Designing a minibinder against a 4'-phosphopantetheinyl transferase domain-containing protein

The surface covered by this binder combined a helical patch of aromatic and aliphatic side chains with arginines, acidic residues and several loops. It belonged to a 4'-phosphopantetheinyl transferase domain-containing protein from Alphaproteobacteria. All structures and outcomes here were computational predictions, with no experiment to confirm them.

Target sequence: MKPRFFKGSSTAAKLANRRRGVQDRGRSMSRHDIQLWAWSLDEEPLGGETLLTDEERDRAQRFVGPLLQRRFVAARAQLRALLGHHLGRDPRSLVFLLNEFGKPRLADHPGVHFSLSHSQDRALLAVSDGPEIGADLEMMRAVDHLDLARRYFHPEEVGAIERHRDPRQAFFRIWTLKEAVVKAIGLGLALPLDGFAVSIDGPRPVMAVAPPESPDAWWLHLEPGDYCRAVAVPGGGELGLIQRNV

Starting 91-residue minibinder: MKELREEAIEKIKKNGGSIKLVLLAMHVPLLKRLNVDEDTESEMDKLFDKLLKAVKNGDGMDIEEFEDILKEFFDKVEEVVEESKKKKKKK

Here is the predicted structure of the unmutated complex.
Amino acid sequence: MKPRFFKGSSTAAKLANRRRGVQDRGRSMSRHDIQLWAWSLDEEPLGGETLLTDEERDRAQRFVGPLLQRRFVAARAQLRALLGHHLGRDPRSLVFLLNEFGKPRLADHPGVHFSLSHSQDRALLAVSDGPEIGADLEMMRAVDHLDLARRYFHPEEVGAIERHRDPRQAFFRIWTLKEAVVKAIGLGLALPLDGFAVSIDGPRPVMAVAPPESPDAWWLHLEPGDYCRAVAVPGGGELGLIQRNV
Amino acid sequence: MKELREEAIEKIKKNGGSIKLVLLAMHVPLLKRLNVDEDTESEMDKLFDKLLKAVKNGDGMDIEEFEDILKEFFDKVEEVVEESKKKKKKK
Repeated sequence: MKPRFFKGSSTAAKLANRRRGVQDRGRSMSRHDIQLWAWSLDEEPLGGETLLTDEERDRAQRFVGPLLQRRFVAARAQLRALLGHHLGRDPRSLVFLLNEFGKPRLADHPGVHFSLSHSQDRALLAVSDGPEIGADLEMMRAVDHLDLARRYFHPEEVGAIERHRDPRQAFFRIWTLKEAVVKAIGLGLALPLDGFAVSIDGPRPVMAVAPPESPDAWWLHLEPGDYCRAVAVPGGGELGLIQRNV
Repeated sequence: MKELREEAIEKIKKNGGSIKLVLLAMHVPLLKRLNVDEDTESEMDKLFDKLLKAVKNGDGMDIEEFEDILKEFFDKVEEVVEESKKKKKKK
């Protein structure tokens, strides 16, 4: 049984520092806890549009209809608030750059990685102070899951889905994990989904066949449900996961 | 093809979520609606792979970018289906 003290000490130190306005005193140097945040896109974040840049407010206006506009604002404003709090910076001062596949990164904080995902009325943000990270959130829905798995997934994954007592849940669990892996690799070439395999057979998800040009070891997290949630970190190792709701 | 493109866009508006999953969900229904043979299906699978590669992850793509990518995709699908009809006519 692995000890659990890594999670508590890192979170407490960061909260104490922010409450006093004091920088994190390097407590995270030897441990890299993953912060995982979830929120509703149908609730207005504190500050709302005032946290966004002029460009982001202009982008919100280009969405069709008030629902998508509000959900964009809720996603981006909360992203800025959470990353600002994590960095001890004004949320409005954060500069985002996009890679050619649409993954955002912080321009001025190369040691801080994050992955944002949203589906329907929910958002998920994973934040890492060291390794690259991918996160994915998917609402389950009706799809041709067996046909899609046979077309896009690795043969081992197809077999696992076919054997599962609920093949549609298995499809979405594997899909969500694979999308988190793809997002973590997000720099470089597009990754074919049938070129690597994840397994949900055991009590924790594992990388069964690693993607080309990536580490063999991966840290994977999966929370099944009506909204499947996944986090992927290349390189493996012992990482703490700190889950929060906004 | 215009109608199918518009259906995909409407699903994105309703979903408010993952563009990749919407595209995956339409793949098999599109093949069924077009009633294509195995050779044409294989060509369409290649077009879907290119479409999935063109779609940006996260919130890096707005609806106008998506509409342009879909237009190009459906134009190529129409071309492939028309070529299939010409081959059947020669037989």

Each variant was built on the best design so far, the parent, and compared with it. Residues belong to the binder unless marked as the target's.

The first variant, p.Leu24Ala/p.Ala25Gly, changed helix 2, where Leu24 lay against target Leu148, Tyr152 and Trp175, and Ala25 grazed target Val143 and Leu148. It ranked about the same and was not kept. Ala24 retained only target Tyr152, suggesting that leucine's full bulk was dispensable.

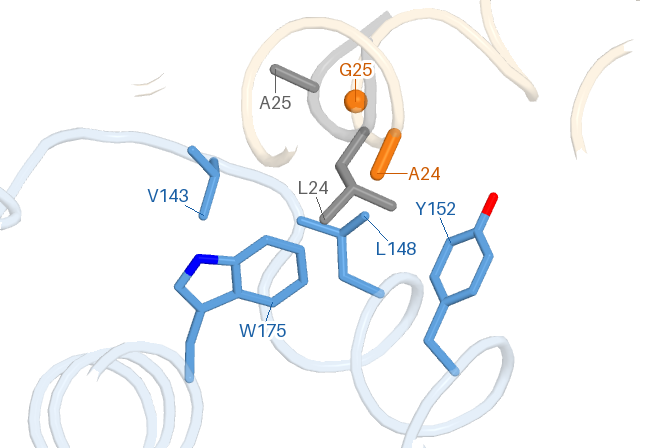
The p.Leu24Ala/p.Ala25Gly sites, with old side chains gray, new ones orange, and target Val143, Leu148, Tyr152 and Trp175 blue. These views use one predicted model apiece and draw its polar contacts as dashes; only those that persist from model to model count as bonds in the text.

In p.Ser18Arg/p.Leu21Phe, the loop serine had brushed target Glu138, while Leu21 had nestled against target Arg141, Phe172 and Trp175. The calculation strongly disfavored the pair. No reliable binding pose emerged, so crowding by the larger side chains was only a guess.

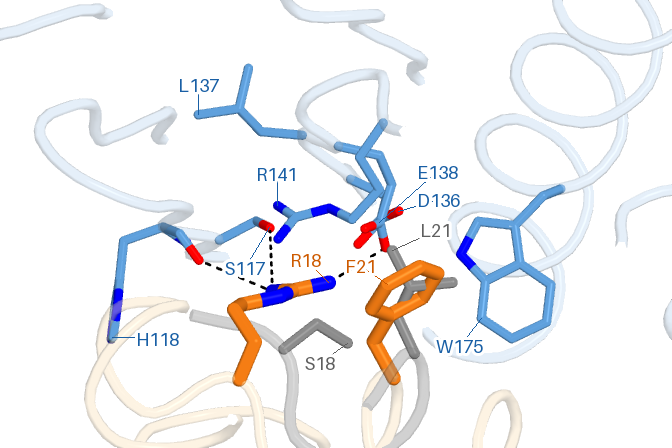
The p.Ser18Arg/p.Leu21Phe sites with target Glu138, Arg141 and Trp175.

Next, p.Ser18Val/p.Leu24Trp replaced the same serine and the leucine on target Leu148, Tyr152 and Trp175. It ranked far worse. The binder could not be placed with confidence; tryptophan may have been too large, although valine could also have strained the loop.

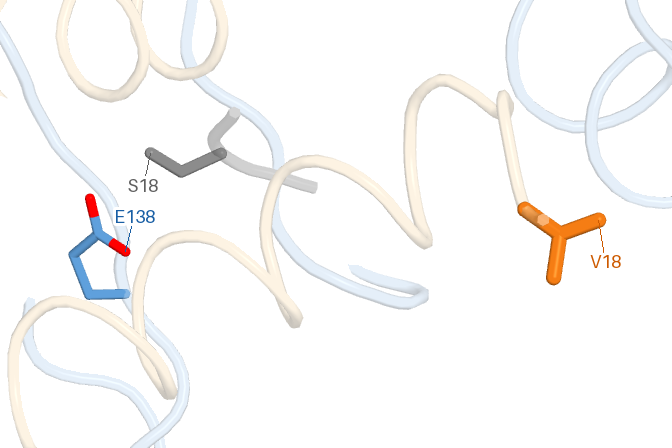
The p.Ser18Val mutation near target Glu138, overlaid on the parent's pose.

Variant p.Leu24Val/p.Asn57Ser changed that leucine along with a loop asparagine that skimmed target Phe101, Gly102, Lys103 and Lys183. It ranked better and became the parent. Val24 kept all of leucine's partners, while Ser57 made only light contact. Lys20 gained packing against target Glu179, and Val28 against target Asp147. The shorter valine may have let helix 2 settle closer, though neither mutation was tested alone.

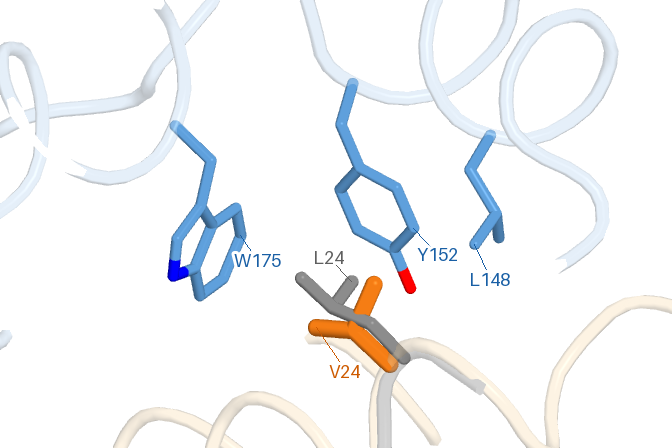
The p.Leu24Val site with target Leu148, Tyr152 and Trp175.

Two loop residues changed in p.Gly17Asn/p.Asp59Pro. Gly17 had lightly touched target Ser119 and Gln120, and Asp59 target Arg59, Phe72, Leu116 and His118. The pair was expected to reduce affinity. Asn17 nevertheless hydrogen-bonded to target His118 and Gln120, and the Pro59 backbone to target Arg59. Losing glycine and adding proline both restrict a backbone, which perhaps outweighed those bonds.

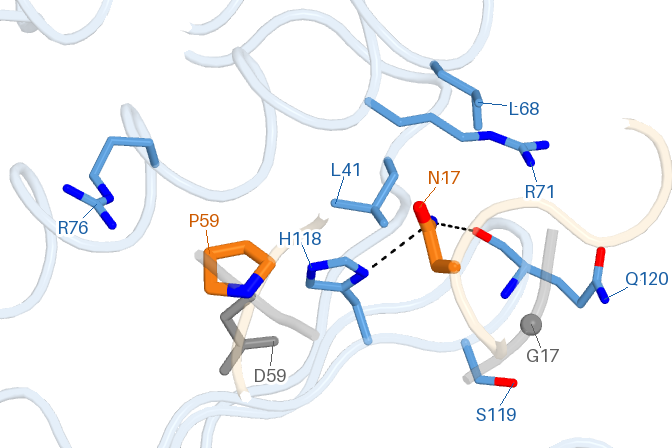
The p.Gly17Asn/p.Asp59Pro sites with target Arg76, His118, Ser119 and Gln120.

Before p.Lys20His/p.Gly60Ala/p.Met61Asp, Lys20 in helix 2 had rested on target Trp175 and formed a salt bridge with target Glu179, while loop residues Gly60 and Met61 had grazed target Arg59. The variant ranked far better and became the parent. His20 kept both partners, now hydrogen-bonding to the glutamate, and also reached target Gly188 and Leu189. Ala60 had no lasting contact, but Asp61 lay against target Phe72 and bonded through its backbone to target Arg59. Lys56 and Ser57 gained hydrogen bonds to the target backbone at Glu100 and Phe101. A compact polar ring probably suited this partly aromatic, partly acidic site, but the benefit could equally have come from the loop.

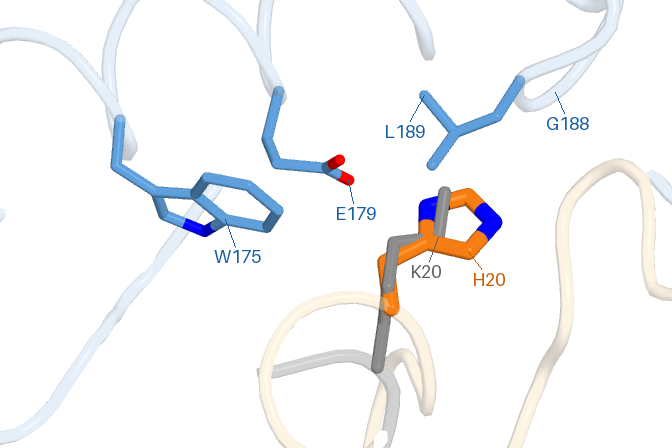
The p.Lys20His site with target Trp175, Glu179, Gly188 and Leu189.

Variant p.Asn15Glu/p.Ala25Glu replaced a helix 1 asparagine, bonded backbone to backbone with target Gln120, and the alanine beside target Val143 and Leu148. It was strongly disfavored by the calculation. Both glutamates formed salt bridges with target Arg141, but His27 and Val28 lost packing on target Tyr152 and Asp144, respectively, and Glu41 lost its bridge to target Arg151. The new pairings may have pulled the binder out of position.

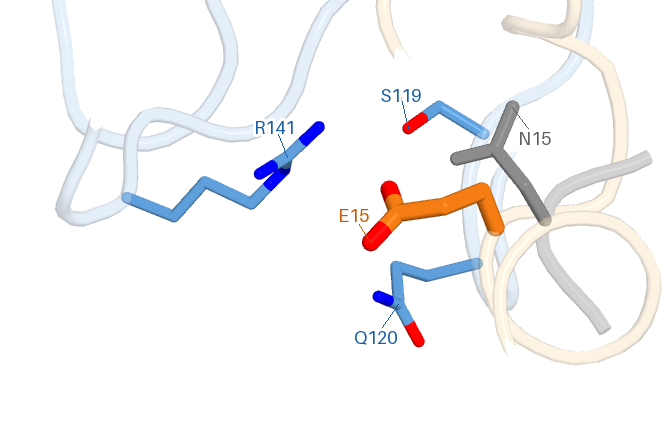
The p.Asn15Glu site with target Ser119, Gln120 and Arg141.

In p.Asn15Glu/p.Val28Leu/p.Glu41Trp, that asparagine changed together with Val28, which sat against target Asp144 and Asp147, and Glu41, the helix 3 partner of target Arg151. The result ranked far worse. Without a dependable pose the cause stayed uncertain, although tryptophan could not have preserved the salt bridge.

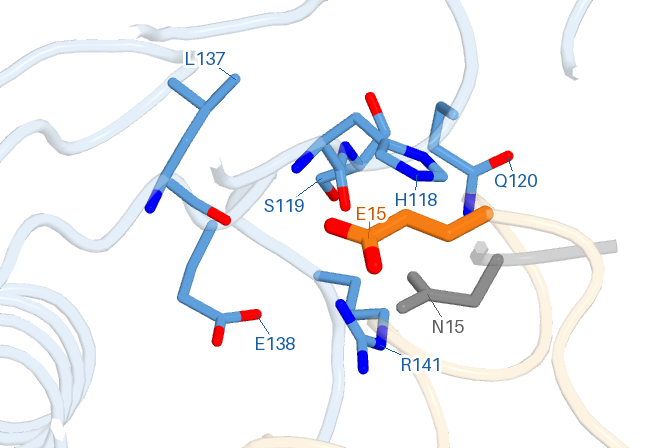
The p.Asn15Glu mutation near target Gln120 and Arg141, overlaid on the parent's pose.

Then came p.Lys56Arg/p.Asp61Leu/p.Glu64Gln. In the loop, Lys56 had contacted target Glu100 and Phe101, and Asp61 target Arg59 and Phe72, while Glu64 in helix 4 had bridged to target Arg62. The variant ranked far worse. Arg56 kept lysine's contacts, but Leu61, packed against target Phe72 and His118, lost the backbone bond, and Gln64 lost the salt bridge. Removing two acids near target arginines was the likely cost.

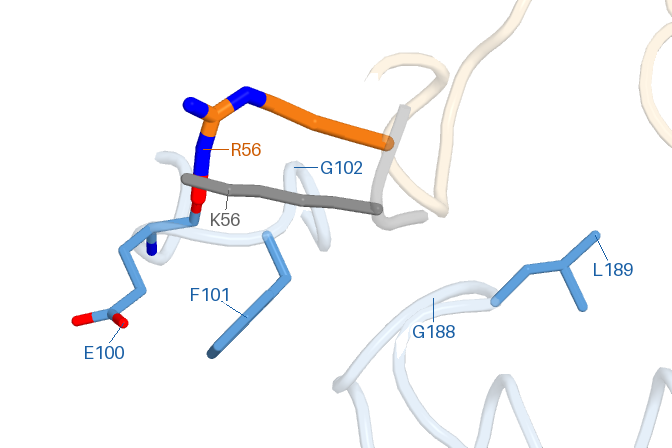
The p.Lys56Arg site with target Glu100, Phe101 and Gly102.

Variant p.Ile19Leu/p.Val28Leu changed Ile19, a helix 2 residue lacking steady target contact, and the valine against target Asp144 and Asp147. It was expected to reduce affinity sharply, and its placement was unresolved. Variants with Leu28 had now fared badly twice, hinting at limited room near those target aspartates.

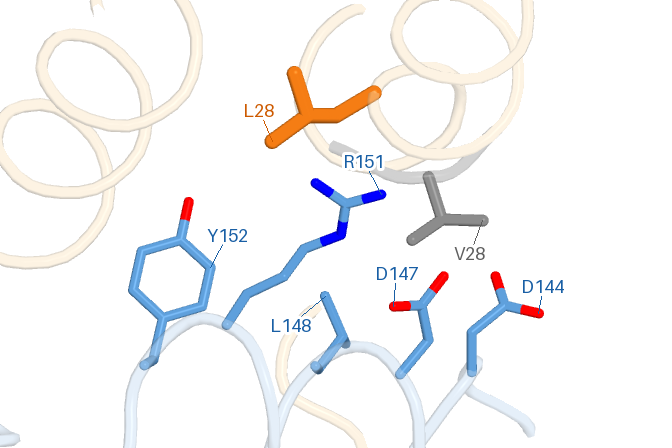
The p.Val28Leu mutation near target Asp144 and Asp147, overlaid on the parent's pose.

For p.Val22His/p.Ala25Glu, the original valine had just reached target Arg141, and the alanine target Val143 and Leu148. The calculation heavily disfavored it and gave no trustworthy pose. Larger polar residues may have fitted poorly along this edge of helix 2.

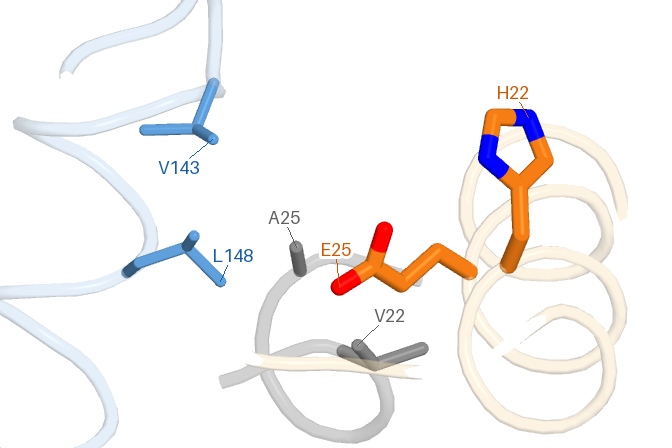
The p.Val22His/p.Ala25Glu mutations near target Val143 and Leu148, overlaid on the parent's pose.

Variant p.Leu21Ile/p.Phe48Leu/p.Asp62Ala altered the leucine on target Arg141, Phe172 and Trp175, a helix 3 phenylalanine grazing target Tyr152, and a loop aspartate bridged to target Arg59. It ranked far worse, with no reliable placement. Either reshaped packing or the missing charge could have been responsible.

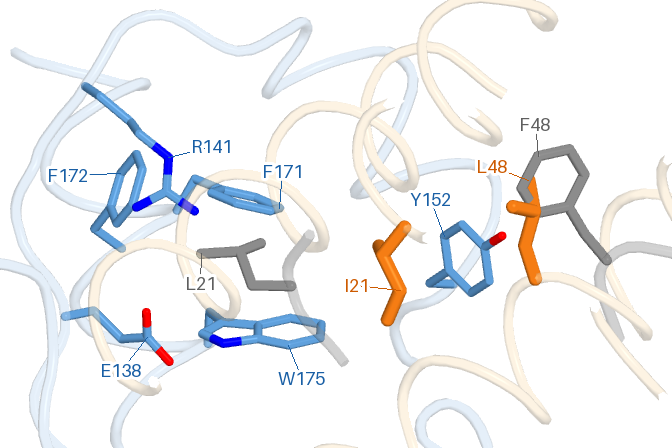
The p.Leu21Ile/p.Phe48Leu mutations near target Tyr152, Phe172 and Trp175, overlaid on the parent's pose.

In p.Asn15Glu/p.Ala54Ser/p.Lys76Leu, only Asn15 had a steady partner, target Gln120; the others lay in helices 3 and 4. The variant ranked worse. Glu15 kept the backbone bond and bridged to target Arg141, Ser18 and Asp61 gained polar contacts, and Ser54 and Leu76 stayed off the target. These contacts did not explain the decline, though every Glu15 variant had lost ground.

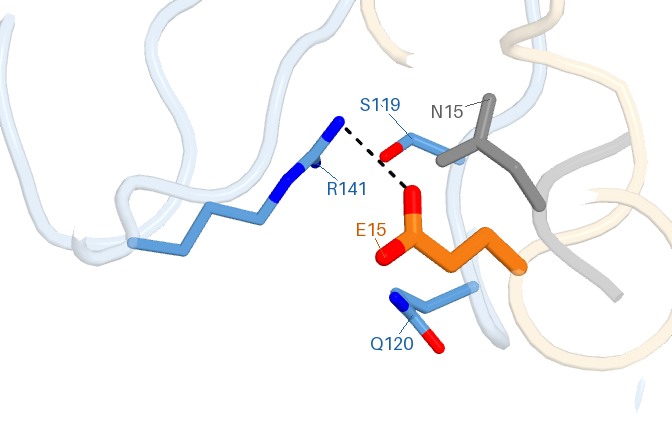
The p.Asn15Glu site beside target Ser119, Gln120 and Arg141.

With p.His20Arg/p.Asp61Met/p.Asp62Thr, the histidine among target Trp175, Glu179, Gly188 and Leu189 changed alongside both aspartates contacting target Arg59. A large drop in affinity was predicted. Arg20 bridged to target Glu179 but lost packing on target Trp175 and Gly188. Met61 and Thr62 made little or no contact, and Lys56 let go of target Glu100 and Phe101. A poorer fit at position 20 and a loosened loop were both plausible causes.

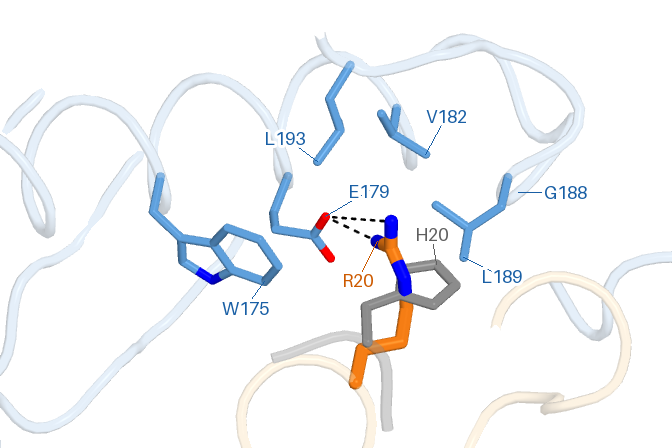
The p.His20Arg site with target Trp175, Glu179, Gly188 and Leu189.

Variant p.Leu31Glu/p.Asp61Tyr/p.Asp62Gln replaced the same aspartates and a helix 2 leucine that brushed target Arg151. It ranked far worse. No confident arrangement was found, but the result again suggested that the loop's negative charge mattered.

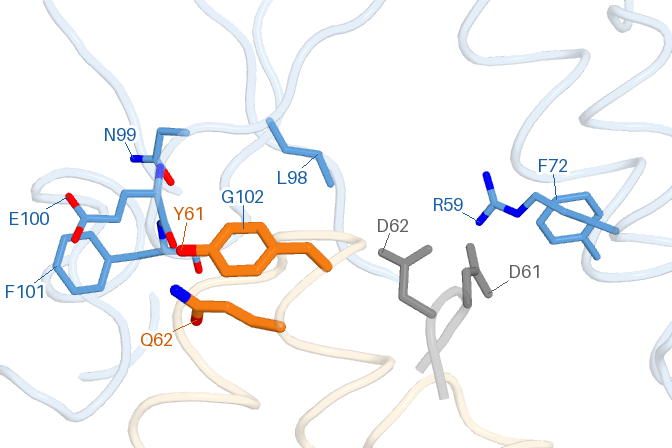
The p.Asp61Tyr/p.Asp62Gln mutations near target Arg59 and Phe72, overlaid on the parent's pose.

The best design overall carried p.Lys20His/p.Leu24Val/p.Asn57Ser/p.Gly60Ala/p.Met61Asp. It ranked far better than the start and had a confidently predicted interface.

Final sequence: MKELREEAIEKIKKNGGSIHLVLVAMHVPLLKRLNVDEDTESEMDKLFDKLLKAVKSGDADDIEEFEDILKEFFDKVEEVVEESKKKKKKK

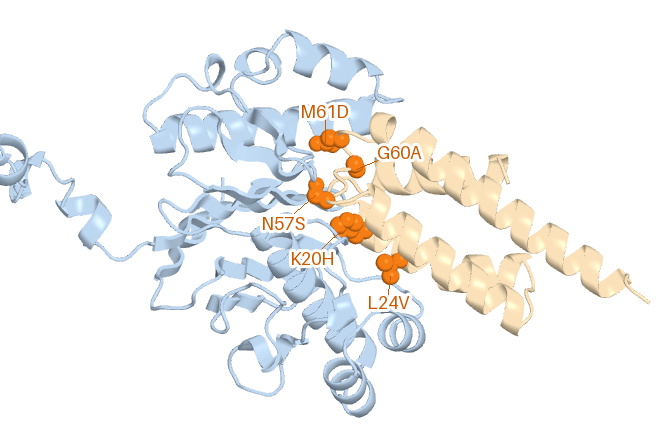
The final complex, with the target pale blue, the binder pale orange and mutated side chains as orange spheres.

The predictions favored modestly sized side chains along binder helix 2: histidine at 20 against target Trp175 and Glu179, leucine at 21 and valine at 24 on the aromatic patch, and valine at 28 beside target Asp144 and Asp147. His27 hydrogen-bonded to target Tyr152, while Lys56 and Ser57 held the backbone of the target loop from Glu100 to Gly102. The favored design also placed acids near target arginines, with Glu41 and Asp45 facing target Arg151, and Asp61, Asp62 and Glu64 near target Arg59 and Arg62.

The predictions disfavored variants with extra bulk at binder positions 18, 21, 24 or 28, glutamate at 15 or 25, or loss of the acids at 61, 62 and 64. Because mutations always came in groups, these preferences remained inferences. New salt bridges were not enough to improve the ranking when existing packing was lost.